An antibody Fv against cobalt-precorrin 5A hydrolase

Our target was cobalt-precorrin 5A hydrolase from Nocardiaceae, possibly a single domain of it: MRKAPGVGKVPEGIWVGVGIRPEASADEIEAALGILDGTDEVLGIATLDRRVDHPALVEVARRRSVPIRGFAATDLAAVAVPTPSERVRDAVGSPAVAEAAAILAAGGGPLVVPKRSYRSVTVAAARKVS

We began with this Fv: VH: QVQLVQSGAEVKKTGSSVKVSCKASGYTFTLLVFHWVRQAPGQALEWMGHFNVMSGEAKYNDKFKGRVTLTVDRSMSTAYMELSSLRSEDTAMYYCKTNVDYDEYWGQGTMVTVSS VL: DIVMTQSPDSLAVSLGERATINCKSSQSLTESNSKIAELTWYQQKPGQPPKLLIYWASKRASGVPDRFSGSGSGTDFTLTISSLQAEDVAVYYCQNSYELPYTFGQGTKVEIK

Here is the predicted structure of the unmutated complex.
């Protein structure tokens, strides 16, 4: 549902799921997010509970003026994802965190950007559903 | 720089509620995540929950079984912790804290004494 | 919940001597692909809130003297004060920063012998 001629439709927003190692920098997170340039409006960043006040992630969220939502490892593990990986608790850079968190924050909406990894960071995006 | 100033000591009866405030200054309030930690006299620290101001999301230690409610008032740059159905074992020092740029900032603590 | 167990419960050390505090978690605080554990150490002096000493098991917080060091991974962690000073008299807590709820150890009281 995009670019209908003659209709001023506001695009649906996306939630960006982010998995990071403890040492991730704000610049690394921004670099990983660069694959989303030119996509729909980013509504927020979704991640694992222990990352919601991680300084690098908070800085990226500040720069982009979006909220951060956190999810328990058990809730993330229960989400079916198209690119399964190791258990979320055991993953470094957290590929399963990124896709699962995006889907949960988006209300179960479809992945529109499958997981992509860059150094200590993994990102994915899901489209919000009502 | 970042400062957290808590409300004063409280004496409460069992079965009542207490609401502790934590006023933040020296940083953008909406970027803060507030953690609440308590410590009974002579005992270990106990994490109660945290509140993310920008998202409005709270997460709780299940030990408290829904007796804890965390909120904020953005207009007053203040975070709140309310503990209901107070028991004598809730007598403790209650702290708020937040993290900024790998530093931690703690409130001075609020002593809550619960008696019958 | 992750249980954090410290040893000893109390420790008396002469000025200038080494103090060693151990902390054991009931589950690993280290992701399988990472060398960094989500383990935090706090110092608390009487009448004061806790003060952050060490995060990620071994990283000193801003302003923390070099005599404080943290080590360990997985489930076993150590805080070392290489040369105890009078101002180091306090209770020390480890904390699980890996998974909610962020549980603390019972504390280790350090005193001058």
């Amino acid at each position: 549902m995009r670019k209908a001629p003659g209709v001023g439709k506001v695009p649906e927003g996306i939630w960006v799921g982010v998995g990071i190692r403890p040492e991730a920098s704000a610049d690394e997170i921004e670099a990983a997010l660069g694959i989303l340039d030119g996509t729909d409006e980013v509504l927020g960043i979704a991640t694992l509970d222990r990352r919601v006040d991680h300084p690098a992630l908070v800085e990226v969220a500040r720069r982009r003026s979006v909220p951060i939502r956190g999810f328990a490892a058990t809730d993330l593990a229960a989400v079916a994802v198209p690119t399964p990986s190791e258990r979320v608790r055991d993953a470094v850079g957290s590929p399963a965190v990124a896709e699962a968190a995006a889907i949960l924050a988006a209300g179960g909406g479809p992945l529109v950007v499958p997981k992509r990894s860059y150094r200590s960071v993994t990102v994915a995006a899901a489209r919000k559903v009502s | 720089q970042v400062q957290l100033v808590q409300s004063g000591a409280e004496v409460k009866k069992t079965g009542s509620s207490v609401k502790v405030s934590c006023k933040a200054s020296g940083y953008t309030f909406t970027l803060l995540v507030f953690h609440w930690v308590r410590q009974a006299p002579g005992q270990a620290l106990e994490w109660m929950g945290h509140f993310n101001v920008m998202s409005g999301e709270a997460k709780y230690n299940d030990k408290f079984k829904g007796r804890v409610t965390l909120t904020v008032d953005r207009s007053m740059s203040t975070a709140y912790m309310e503990l209901s159905s107070l028991r004598s074992e809730d007598t403790a020092m209650y702290y708020c804290k937040t993290n900024v740029d790998y530093d931690e900032y703690w409130g001075q603590g609020t002593m809550v004494t619960v008696s019958s | 919940d992750i249980v954090m167990t410290q040893s000893p419960d109390s420790l008396a050390v002469s000025l200038g001597e080494r103090a060693t505090i151990n902390c054991k978690s009931s589950q690993s605080l280290t992701e399988s692909n990472s060398k960094i554990a989500e383990l935090t150490w706090y110092q608390q002096k009487p009448g004061q809130p806790p003060k952050l000493l060490i995060y990620w098991a071994s990283k000193r917080a801003s302003g923390v003297p070099d005599r404080f060091s943290g080590s360990g991974s997985g489930t076993d962690f150590t805080l070392t004060i290489s040369s105890l000073q009078a101002e180091d008299v306090a209770v020390y807590y480890c904390q699980n920063s890996y998974e909610l709820p962020y549980t603390f150890g019972q504390g280790t009281k350090v005193e001058i012998k």

Nothing here was measured: every structure and every effect on binding is a prediction. Numbering is sequential along each chain, with binder residues marked VH or VL; unmarked residues are the target's.

The site combined a charged, largely helical stretch from D49 to R62, a strand at I68 to F71, and a loop carrying R21, P22 and E23. At the start, VH CDR-H2 lay along the strand, while VL faced the loop and the arginines R50 and R51. Each trial was compared with the baseline, the best design up to that point.

1. Let's talk about VH N52W/VL E31F, which was predicted to hurt binding badly. VH N52 had hydrogen-bonded to the backbone of I68, and VL E31 had formed salt bridges with R50 and R51. The variant could not be placed reliably on the target. Bulky rings probably suited these polar jobs poorly, though either substitution could have been responsible.

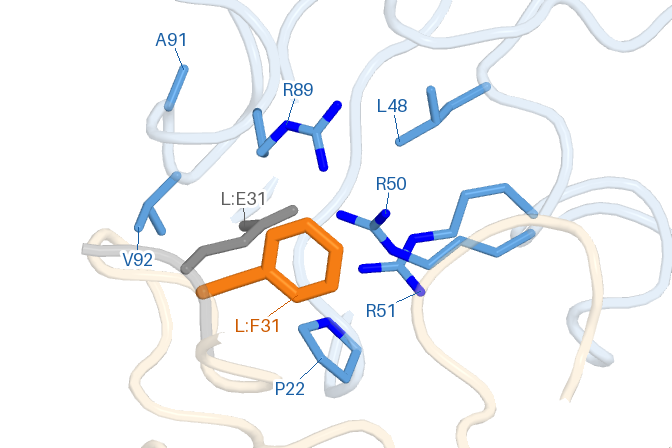
VL E31F, overlaid on the earlier pose near R50 and R51, with the old side chain gray, the new one orange and target residues blue. Only one of the repeated predictions is pictured each time, with dashes for its possible hydrogen bonds; some don't hold up in repeat predictions, and the text doesn't count them.

2. The VL I36Y variant was a stronger predicted binder and became the baseline. This CDR-L1 position rested against P22 and E23 both before and after, and some packing by VL E38 and VL Y102 was lost. The contacts alone did not explain the gain, but a flat aromatic ring may cover proline better than a branched side chain does.

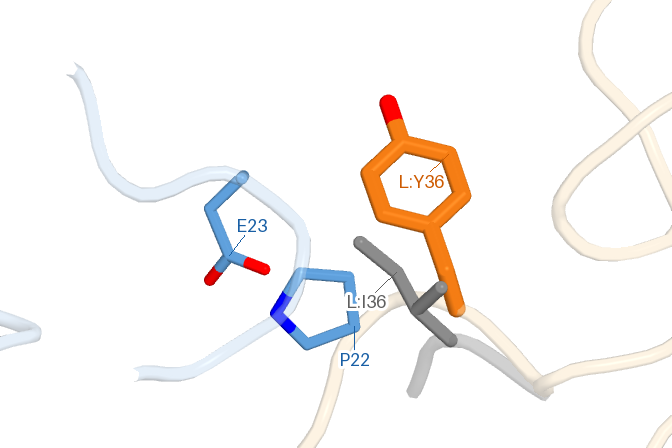
VL I36Y beside P22 and E23.

3. Against the target, VL Y36E/Y102M performed far worse than the baseline in the prediction. VL Y36 had covered P22 and E23, whereas VL Y102, in CDR-L3, had only grazed D49 and R50. With both rings gone, no dependable pose emerged, and this trial could not separate their effects.

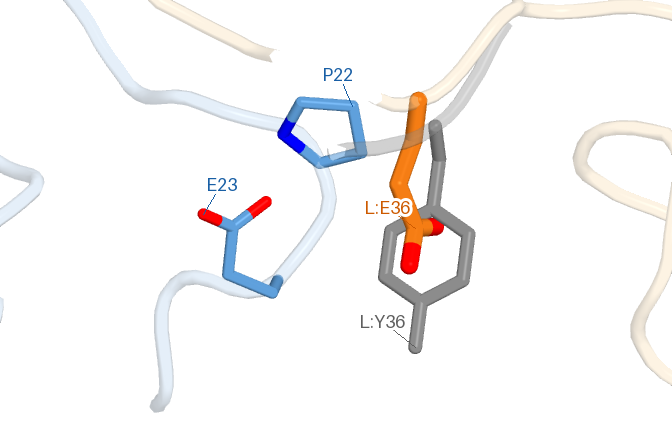
VL Y36E near P22 and E23, overlaid on the earlier pose.

4. Computed scoring placed VL Y36E, on its own, far below the baseline. The glutamate still met P22 but no longer E23, and VH M54 lost its contact with V66. This substitution was therefore enough for a large loss. It likely offered proline less surface while bringing a negative charge close to E23.

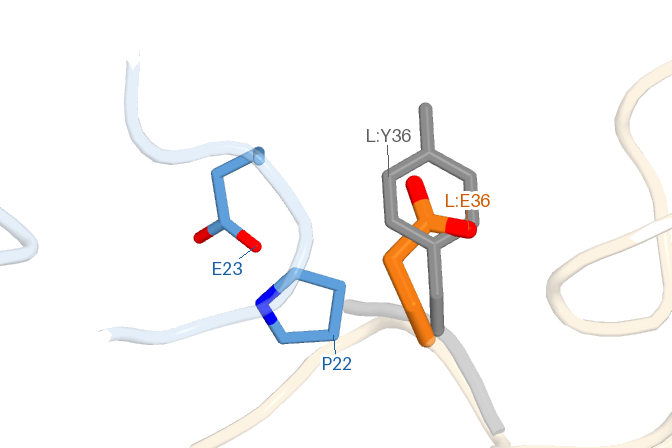
VL Y36E with P22 and E23.

5. The predicted binding call for VH S55G/VH Y102N/VL E31D was a gain, and all three were carried forward. VH G55, in CDR-H2, just brushed I68, while VH N102 kept little of the tyrosine's contact with P55. The shorter VL D31 held R50 but let go of R51 and S94.

Elsewhere, VH L31 reached V58, VH V33 reached V52, and VH M54 traded V66 for A61, although VL W56 lost E23. Better seating of VH may have outweighed the losses, but no single substitution could yet take the credit.

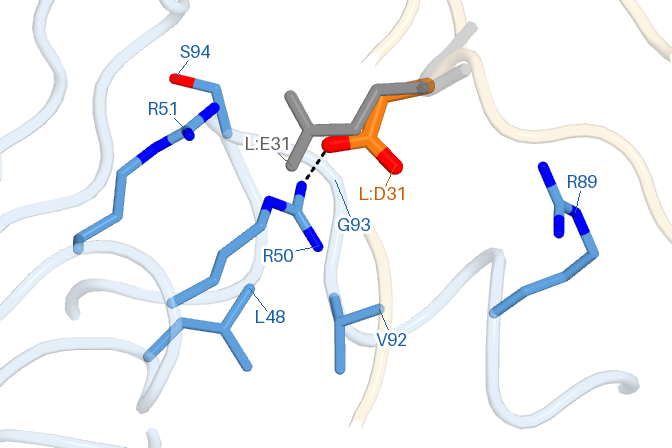
VL E31D near R50, R51 and S94.

6. Next, let's talk about VH D101N/VL S28A/VL Y98H, which was expected to hurt binding severely. VH D101 had barely reached P55, and the VL S28 backbone had hydrogen-bonded to R89. VL Y98 had both lain against and hydrogen-bonded with R50 and R89. The variant had no trustworthy pose. Losing that well-connected tyrosine was a plausible cause, but it was not isolated.

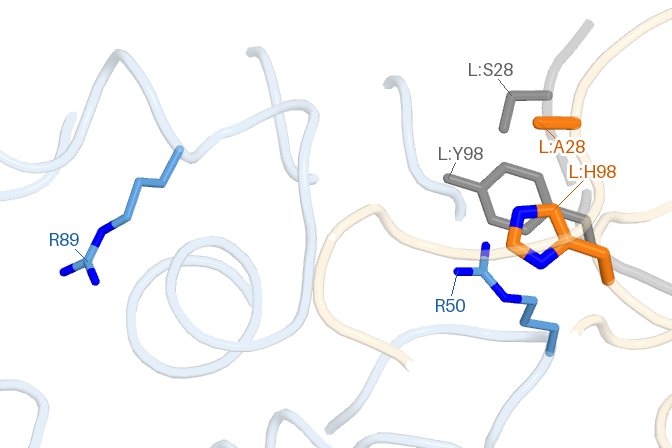
VL Y98H and VL S28A near R50 and R89.

7. The VH G55S variant was a much weaker predicted binder than the baseline. The glycine had touched I68 only lightly, yet restoring serine left the pose unresolved. Earlier designs had accommodated serine, so it was not forbidden. Glycine's small size and backbone freedom may simply have let CDR-H2 settle better against the strand.

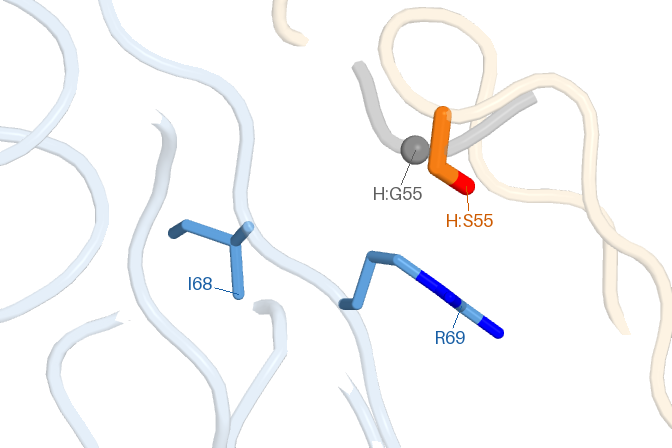
VH G55S near I68 and R69, overlaid on the earlier pose.

8. In the model, VH N102Y/VL D31E performed better against the target and became the baseline. The tyrosine again rested on P55. The longer glutamate bridged to R51 as well as R50 and lay against G93, and VL W56 recovered E23. Reach probably mattered, though the two substitutions shared the credit. Since both were reversions, only VH S55G survived from trial 5, marking it as a predicted improvement in its own right.

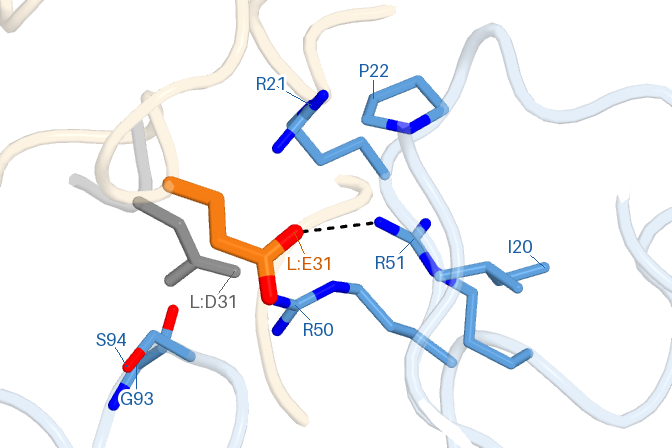
VL D31E with R50, R51 and G93.

9. Computed scoring put VH E57Q/VL W56I far below the baseline. VH E57 had formed a salt bridge with R69 and a hydrogen bond to the G70 backbone, while VL W56, in CDR-L2, had covered P22 and E23. No convincing pose was found. Removing the charge, the broad ring, or both could have accounted for that.

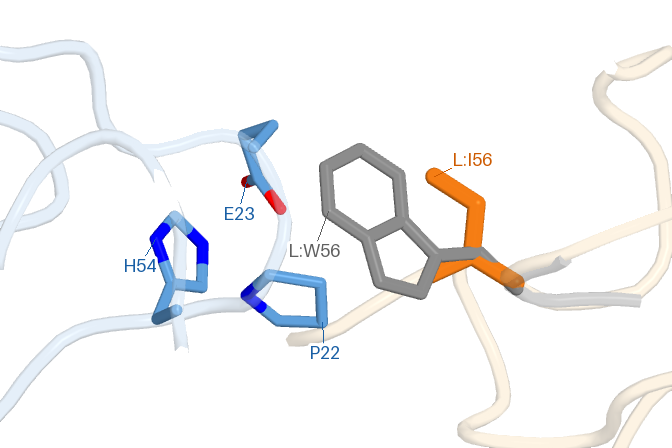
VL W56I near P22 and E23, overlaid on the earlier pose.

10. For VH Y102T/VL S32G/VL Y98L, the predicted call was a loss. VH T102 only skimmed P55, and VL G32 gave up the serine's faint contact with R21. VL L98 kept the backbone hydrogen bond to R50, which needs no particular side chain, but lost the ring's packing against that arginine. Reduced aromatic contact was a reasonable explanation, with the individual contributions unknown.

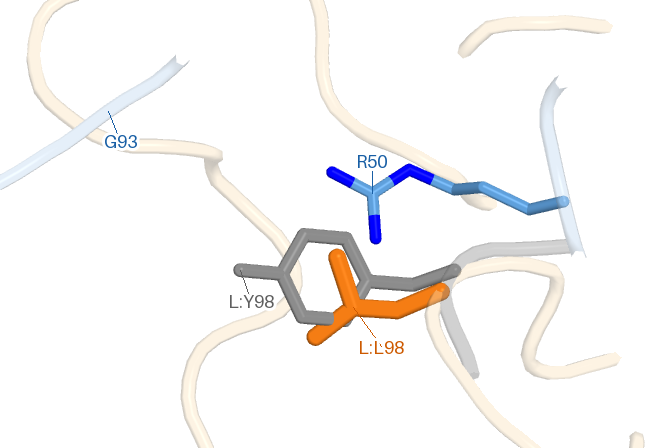
VL Y98L beside R50 and G93.

11. Now let's talk about VH V33T, which was predicted to hurt binding. The CDR-H1 valine had touched V52 and D53; threonine kept only D53, and VH M54 slipped off A61 and I68. These side chains have nearly the same shape, so the loss suggested that a hydroxyl was a poor replacement for a methyl beside nonpolar V52.

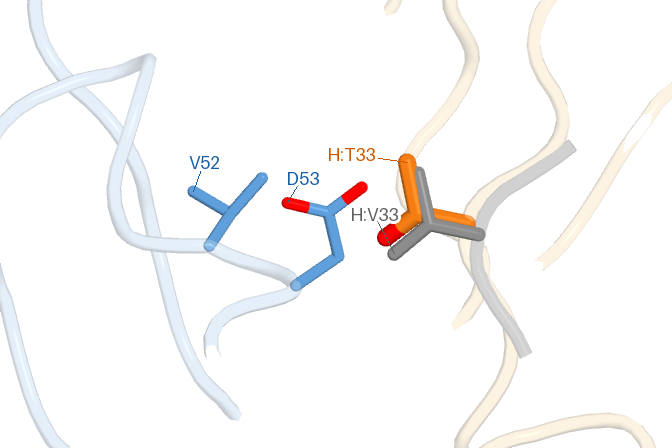
VH V33T with V52 and D53.

12. The VL S34N variant was about the same as the baseline in predicted binding, and was not kept. The CDR-L1 serine had grazed R21 and P22, whereas asparagine lay against R21 and hydrogen-bonded to it. That bond may have done little more than replace bonds to water.

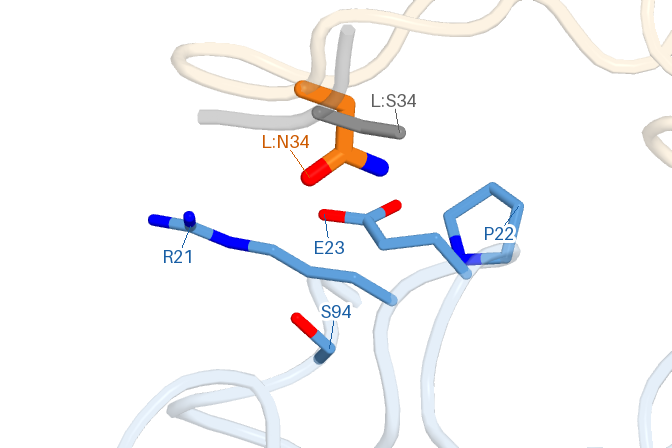
VL S34N near R21 and P22.

13. Against the target, VH V33H/VL E38I was modelled as performing far worse. The Fv took a different pose. VH H33 left V52 and D53 for E30 and R64, and VL I38 met P67, where the glutamate had bridged to R50 and R51. Crowding at the valine's position or loss of the charge pairing could have displaced the binder.

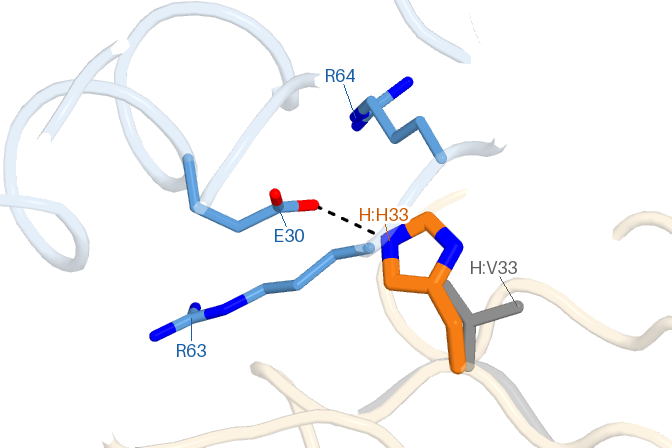
VH V33H near E30 and R64, with the old binder overlaid on the new pose.

14. Computed scoring ranked VH Y102D/VL S34N/VL S97A far below the baseline. VH D102 hardly touched P55, VL N34 met R21 without a hydrogen bond, and VL A97 remained at the edge of R50. Because VL S34N alone had been neutral, suspicion fell on the others, particularly the exchange of a ring for a charge beside proline.

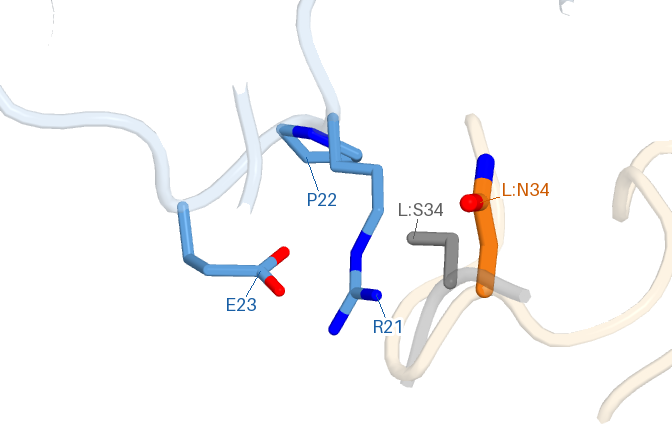
VL S34N beside R21, P22 and E23.

15. The predicted call for VH E57Q/VL E31H/VL E38K was a large loss. Together, these substitutions removed the glutamates paired with R69, R50 and R51, and put a lysine where it would face arginines. The model could not settle on a pose. Lost attraction and added repulsion were likely reasons, although none of the three was tested alone.

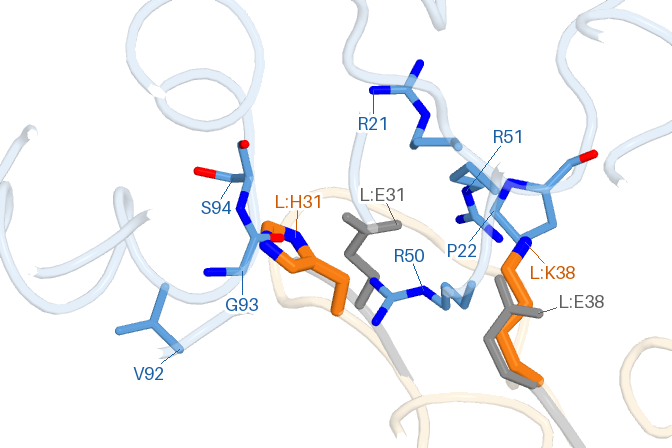
VL E31H and VL E38K near R50 and R51, overlaid on the earlier pose.

16. Let's talk about VH G55S/D101N, which was predicted to hurt binding greatly. In this baseline, VH G55 made a backbone-to-backbone hydrogen bond with I68. Serine lost it and only brushed P67, I68 and R69, while VH M54 came away from A61 and I68. VH N101, like the aspartate, scarcely met P55. Together with trial 7, this pointed to the glycine as the important loss.

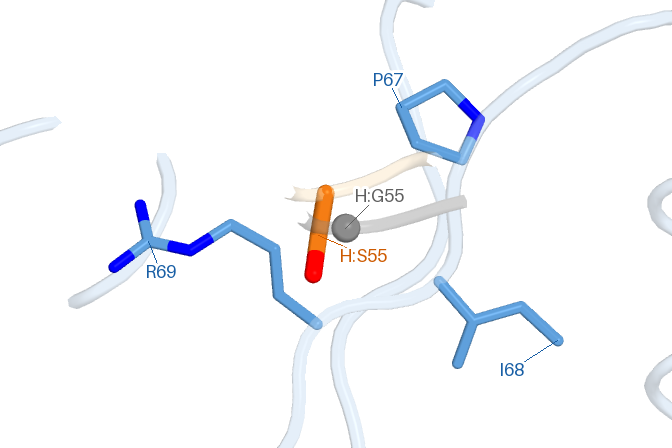
VH G55S beside P67, I68 and R69.

The best design was that of trial 8, with a confidently modelled interface and far better predicted binding than the start. It differed only by VH S55G and VL I36Y: VH: QVQLVQSGAEVKKTGSSVKVSCKASGYTFTLLVFHWVRQAPGQALEWMGHFNVMGGEAKYNDKFKGRVTLTVDRSMSTAYMELSSLRSEDTAMYYCKTNVDYDEYWGQGTMVTVSS VL: DIVMTQSPDSLAVSLGERATINCKSSQSLTESNSKYAELTWYQQKPGQPPKLLIYWASKRASGVPDRFSGSGSGTDFTLTISSLQAEDVAVYYCQNSYELPYTFGQGTKVEIK

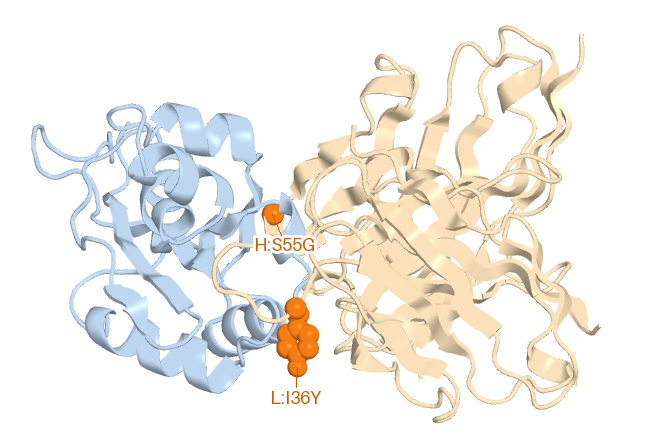
The final complex, with the target pale blue, the binder pale orange and side chains that differ from the start as orange spheres.

So what did this target want? Along its strand, the predictions favored a close approach: VH G55 and VH N52 bonding to the I68 backbone, with VH M54 nestled among V58, A61, P67 and I68. They favored nonpolar VH V33 beside V52, and aromatic VL Y36 over P22 and E23. These preferences at VH 55, VH 33 and VL 36 had the firmest support, from single substitutions.

Combined substitutions supported keeping glutamates at VL 31 and VL 38 for R50 and R51, and at VH 57 for R69. They also favored rings at VL W56 over the loop, VL Y98 against R50 and VH Y102 against P55. VH H35 and VH K59, paired with D53 and D49, were never varied.

The predictions argued against an acid at VL 36, serine at VH 55, a polar residue at VH 33, and stripping away the acids that faced the arginines. An extra hydrogen bond to R21 brought no predicted benefit.